The target is an HPt domain-containing protein from Flavobacteriia; HPt domains typically relay phosphoryl groups in bacterial signalling. The binding site lies mostly on helices and mixes hydrophobic side chains with many acidic ones and a few basic ones.

Target sequence: MSKAYDLSKVRELSDDDADFIKAMVETFIEEIPMDLEQLAMAVVNDDRGLVHEYAHKIKPTVDMFGLSCLYDVLVLEAWGKSEDEMEINEHFMRVQEELQKAVDQLKEDF

The starting design, an 83-residue minibinder: GALNEEEKQKLLRELREIKDFLAGYFPDEDIAEEVIEDVEEAAEDENFSLDDAMEIMLGYAPYAKDPERYKKLIERHINALKK

In silico complex, binder last:
Amino acid sequence: MSKAYDLSKVRELSDDDADFIKAMVETFIEEIPMDLEQLAMAVVNDDRGLVHEYAHKIKPTVDMFGLSCLYDVLVLEAWGKSEDEMEINEHFMRVQEELQKAVDQLKEDF
Amino acid sequence: GALNEEEKQKLLRELREIKDFLAGYFPDEDIAEEVIEDVEEAAEDENFSLDDAMEIMLGYAPYAKDPERYKKLIERHINALKK
Repeated sequence: MSKAYDLSKVRELSDDDADFIKAMVETFIEEIPMDLEQLAMAVVNDDRGLVHEYAHKIKPTVDMFGLSCLYDVLVLEAWGKSEDEMEINEHFMRVQEELQKAVDQLKEDF
Repeated sequence: GALNEEEKQKLLRELREIKDFLAGYFPDEDIAEEVIEDVEEAAEDENFSLDDAMEIMLGYAPYAKDPERYKKLIERHINALKK
């Protein structure tokens, strides 16, 4: 069973400080579900400003925790600042799936 | 208790690591830099403690998009360092 997250960046940046890593994991578990809910609502409402805002907010977390959906977050962020008519639903669905997997796995592992 | 120099440097390094996360809690992302700079300035005092750091950082809650989420973030990270 593959992990949706990778803590290599968190460990490197924190000099492998266990208390700091635990605080980062707890923040992920508590904050990401709330941010994901807001992003989902923004996508449903076709609210480009809020899609940009929440994609931008979660971006450093997605990168730091090594999630595979970083590219999809970048697409959502850029789309939110633009007038492009591209469809973003599949990008959002990948972000939602990977974030939910990471939350579930972090809860089990920590 | 007052932090020694090693403890101060650890705190300041870790605050810089969460700067991008902090920035997402404010409409003006430059406020995250101000938060950290205020802690850095206060840390020059020989009597500086983690409680001082928390008080300074929590003082920015009125400027956050959601003050209660910001307070939880600060309390979580500072309390982790008290161990």

All structures and binding effects described here are computed, not measured in a laboratory. Each variant makes one mutation in the binder and is compared with the running best, initially the starting design.

The predicted consequence of K83E is roughly preserved binding. Whether lysine or glutamate, the binder's terminal residue only grazes target D19, which may explain why reversing its charge matters little. Binder K72 loses a salt bridge to target E30 without evident cost. The starting design stays.

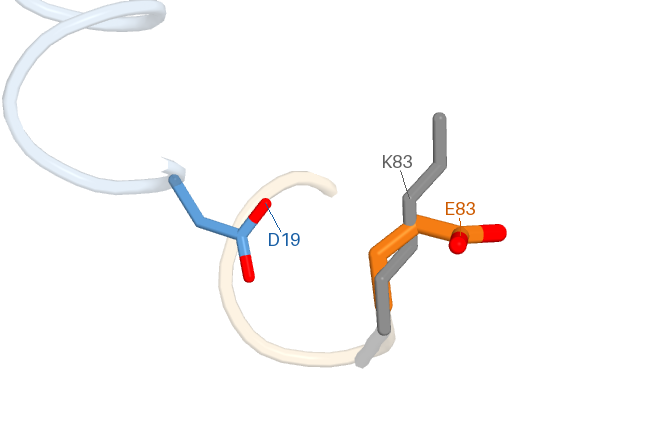
K83E beside target D19, with the old side chain in gray, the new one in orange and the target in blue. In every panel, a dashed line is a polar contact in that particular model; the discussion ignores those that don't recur across predictions.

Introduced into the binder, E17N gives a greatly improved predicted affinity. On helix 1, the glutamate rests against target L13; asparagine keeps that contact and adds a hydrogen bond to the L13 backbone. Binder R13 and R76 also gain salt bridges to target D15 and E26, respectively. A neutral amide that can donate a hydrogen bond plausibly suits this acidic neighbourhood. This becomes the running best.

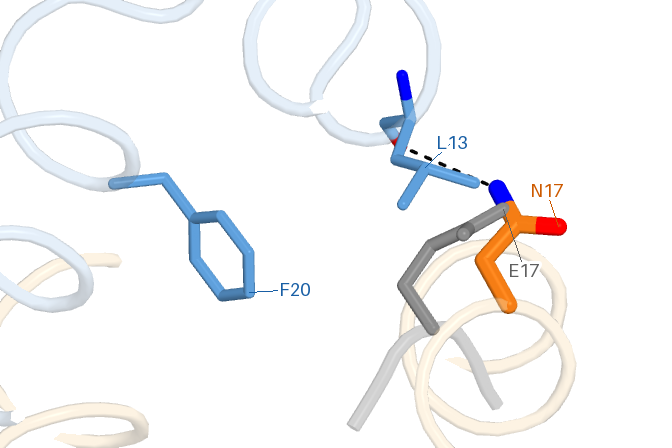
E17N with target L13 and F20.

Following K10E, the binder is expected to hold the target less tightly. A salt bridge from helix 1 to target D17 gives way to two neighbouring negative charges, and binder R13 loses its bridge to target D15. Repulsion from this acidic loop is the likely cause, and K10 stays.

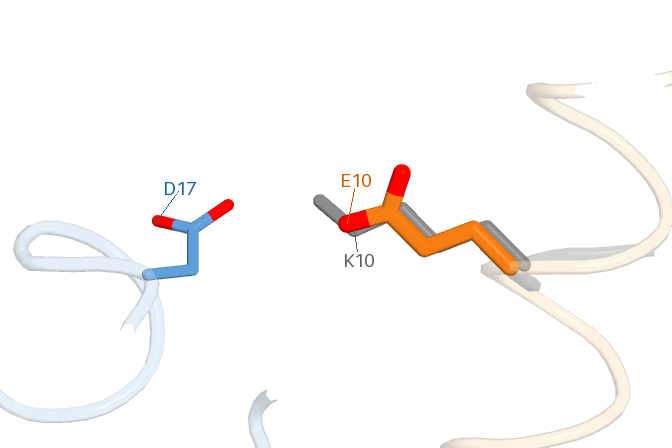
K10E with target D17.

A80K is a predicted regression from the running best. The helix 4 alanine sits against target D19, whereas lysine reaches target A23 and pairs with E26, but also approaches the target's positive K22. Binder R13 and K72 lose their salt bridges too. The new ion pair apparently cannot repay the disturbance, so alanine remains.

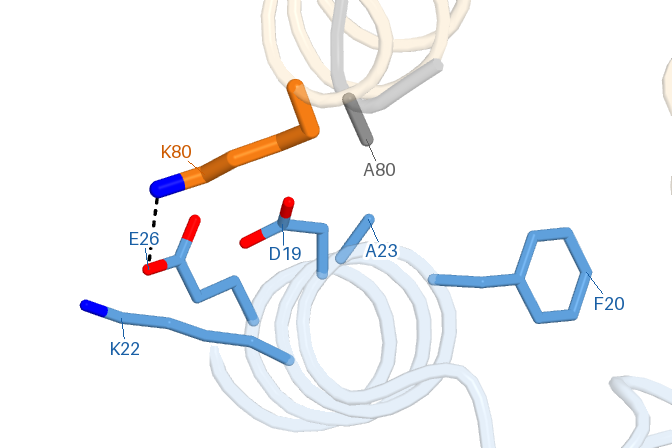
A80K with target D19, F20, K22, A23 and E26.

The modelled consequence of G24N is greatly weakened binding. Glycine on helix 1 hardly meets target K57, while asparagine leans on it and hydrogen-bonds to target H56. Other contacts shift: binder I18 and F21 gain hydrophobic partners, but binder E29 loses its packing against H56 and binder K65 its bridge to target E53. These trades do not clearly explain so large a loss. Glycine is retained.

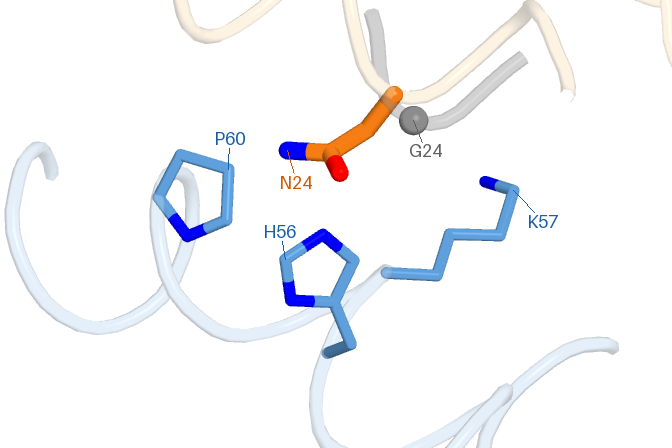
G24N with target H56, K57 and P60.

I18L gives the binder a much improved computed affinity. Isoleucine at this helix 1 position makes no steady contact with the target, but leucine reaches target F20 and M64, and binder A80 also gains contact with F20. The two side chains are the same size, so shape probably matters: branching one carbon farther from the backbone seems to put the methyl groups within reach of the hydrophobic patch. The running best now carries E17N and I18L.

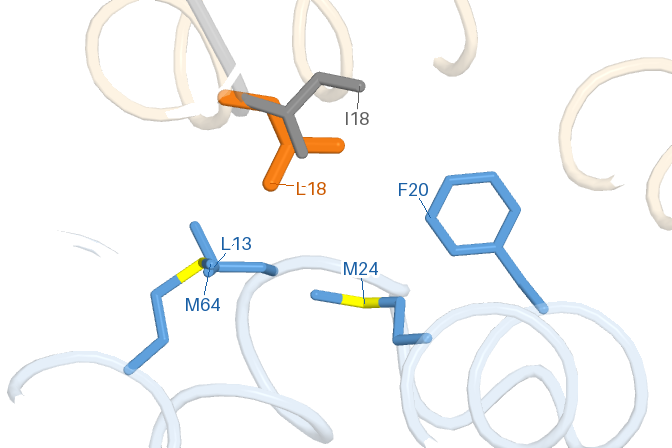
I18L with target L13, F20, M24 and M64.

Following N17E, the binder is predicted to bind about as tightly as the running best. Both residues lie against target L13, though the variant loses binder K10's salt bridge and the contacts of binder L18 and F21 with target M64. Asparagine shows no backbone hydrogen bond in the current design, which may be why undoing the earlier mutation costs so little. Its advantage seems to depend on the surrounding sequence. N17 is kept.

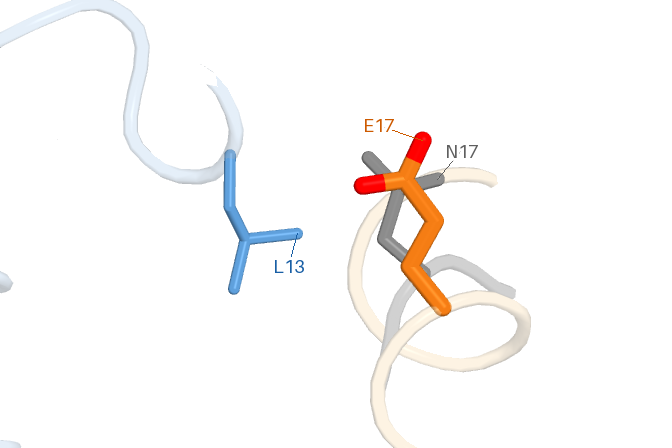
N17E with target L13.

R76K marks a large predicted step down from the running best. From helix 4, arginine forms salt bridges with target E26 and E30 and a hydrogen bond with target T27. Lysine keeps the E26 bridge and the packing against target A23 and E26, but loses the other links, while binder A80 parts from target D19 and F20. Arginine's broad guanidinium group can probably serve several partners at once in a way that lysine's amine cannot. R76 stays.

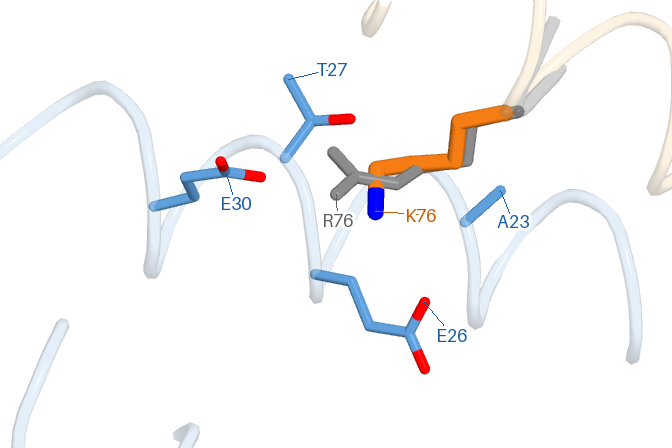
R76K with target A23, E26, T27 and E30.

H77F results in sharply weakened binding in the model. The helix 4 histidine nestles among target F20, A23 and M24, whereas phenylalanine touches only F20. Binder L18 also loses contact with target M64, and binder Y25 its packing against target E31. The larger, nonpolar ring seems to fit poorly despite the hydrophobic surroundings, so histidine remains.

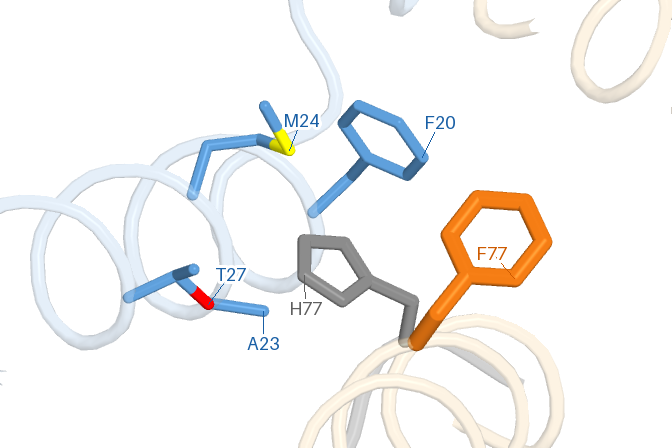
H77F with target F20, A23, M24 and T27.

Introduced into the binder, R69N leaves the predicted affinity severely compromised. This helix 4 arginine bridges to target E31 and D35 and lies against target M34, although the target's positive K57 is close. The variant cannot be placed reliably on the target, so its contacts are unknown. A short, neutral asparagine presumably lacks the reach and charge for this acidic patch. R69 is retained.

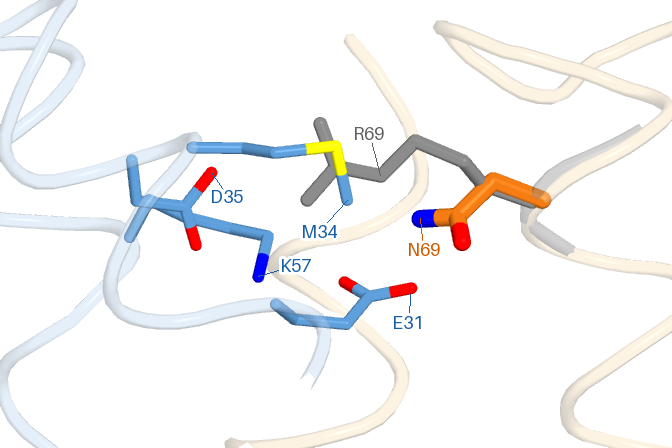
R69N, laid onto the earlier design's pose, with target E31, M34, D35 and K57.

With K65N, the binder is expected to bind less tightly. The lysine, in a binder loop, forms a salt bridge with target E53, which asparagine only brushes. Elsewhere, binder F21 gains contact with target M24 and binder H77 a hydrogen bond to target T27, while binder L18 loses target M64. The missing ion pair is the simplest explanation, and K65 stays.

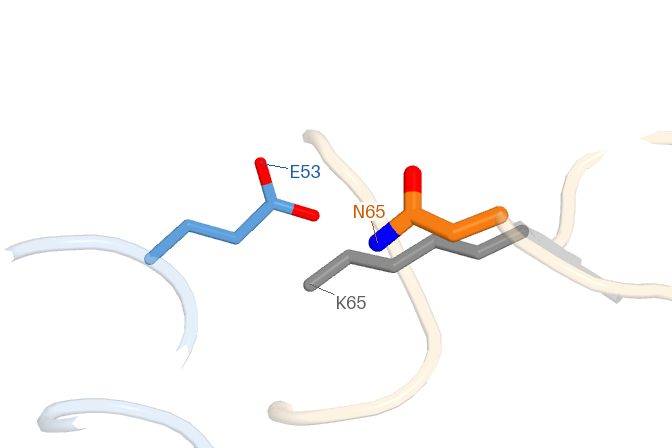
K65N with target E53.

E29Y brings essentially no predicted change from the running best. The helix 2 glutamate both touches and hydrogen-bonds to target H56, and tyrosine keeps only the packing. The hydrogen bond appears to contribute little, and the mutation is not carried forward.

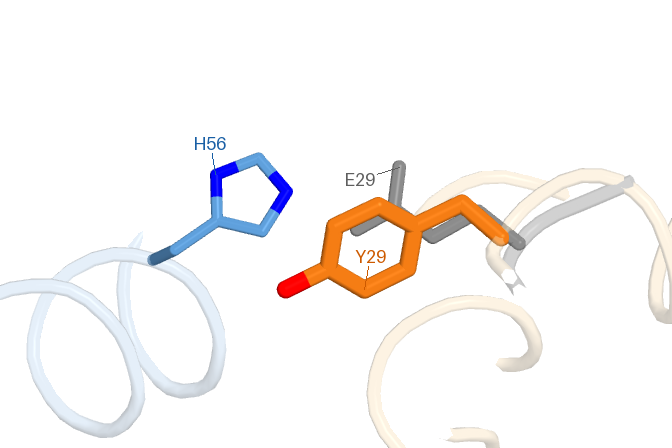
E29Y with target H56.

The computed consequence of Y25R is much weaker binding. The helix 1 tyrosine lies against target E31 and hydrogen-bonds to it. Arginine could in principle pair with that glutamate, but the variant yields no trustworthy bound arrangement. Losing the rigid ring, or adding positive charge near target K57, may be responsible. Y25 remains.

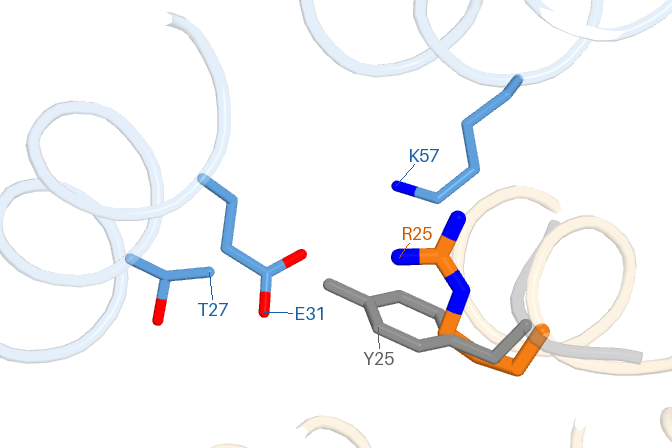
Y25R, laid onto the earlier design's pose, with target T27, E31 and K57.

Placed in the binder, E14I gives a far better predicted affinity. The helix 1 glutamate sits near another negative charge, target D15, whereas isoleucine settles against target S14 and F20. Binder K10 adds packing against target D17 and binder H77 a hydrogen bond to the backbone of target M24, although binder A80 loses F20. The mutation probably both relieves repulsion and covers more hydrophobic surface. It joins E17N and I18L in the running best.

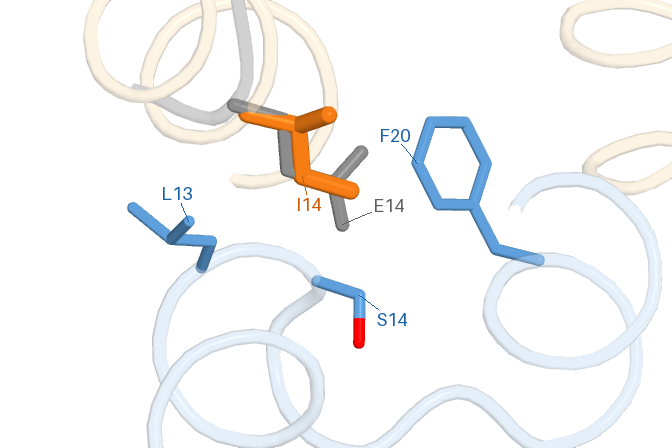
E14I with target L13, S14 and F20.

Following E29I, the modelled binder holds the target about as tightly as the running best. Isoleucine gives up both the hydrogen bond and the packing with target H56, and finds no lasting partner. Together with E29Y, this suggests that the position carries little of the interface. E29 stays.

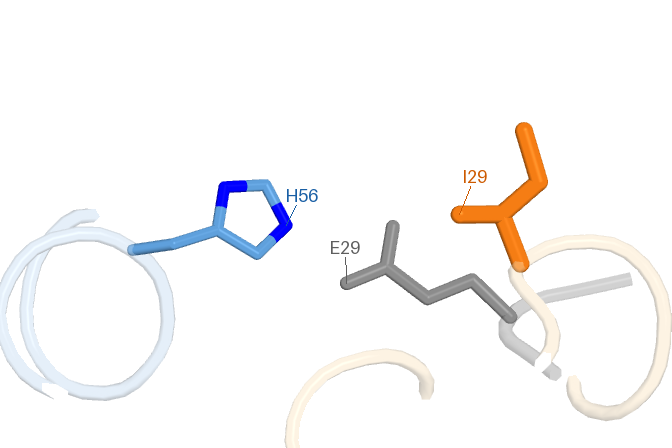
E29I with target H56.

R69K comes out about level with the running best in predicted binding. Lysine still touches target E31, but lacks arginine's salt bridges to target E31 and D35 and its contact with target M34. Set beside R69N, this suggests that a long, positive side chain matters more here than those particular bridges. The running best is unchanged.

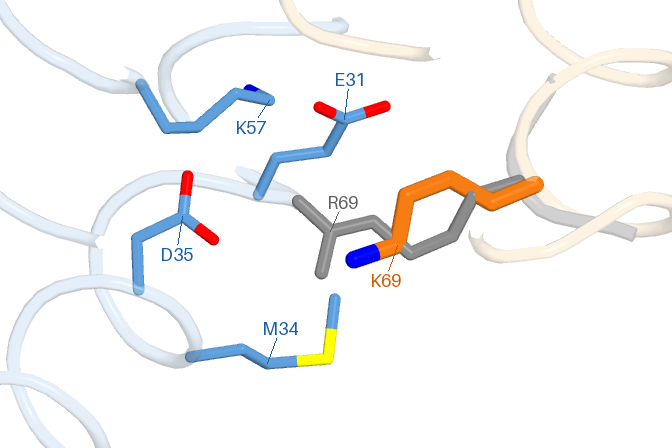
R69K with target E31, M34, D35 and K57.

The best design overall carries E14I, E17N and I18L. It is predicted to bind far better than the start, with a confidently modelled interface.

Its sequence: GALNEEEKQKLLRILRNLKDFLAGYFPDEDIAEEVIEDVEEAAEDENFSLDDAMEIMLGYAPYAKDPERYKKLIERHINALKK

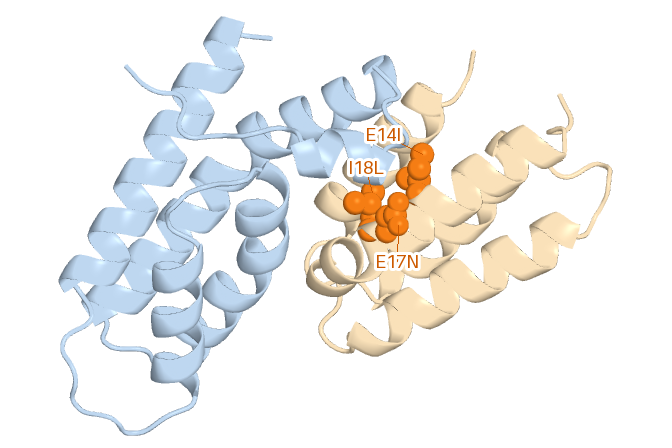
The whole final complex, with the target in pale blue, the binder in pale orange and the side chains that differ from the start as orange spheres.

The predictions favor a binder that uses helices 1 and 4 to cover the hydrophobic patch around target F20 and M64 and to meet the surrounding acids with positive charge. On binder helix 1, that means isoleucine at 14, leucine at 18, tyrosine at 25 against target E31, and lysine at 10 facing target D17. Asparagine at 17 can help, though its benefit depends on context. On binder helix 4, they favor arginine over lysine at 76, histidine at 77, and either arginine or lysine at 69. Lysine is also preferred to asparagine at loop position 65, while binder positions 29 and 83 tolerate the substitutions tried.

The predictions disfavor glutamate at binder positions 10 and 14, near the target's acidic loop, along with arginine at 25, a short neutral side chain at 69 and phenylalanine at 77. They also favor leaving binder G24 and A80 small, since the larger residues tried there make new contacts yet weaken computed binding.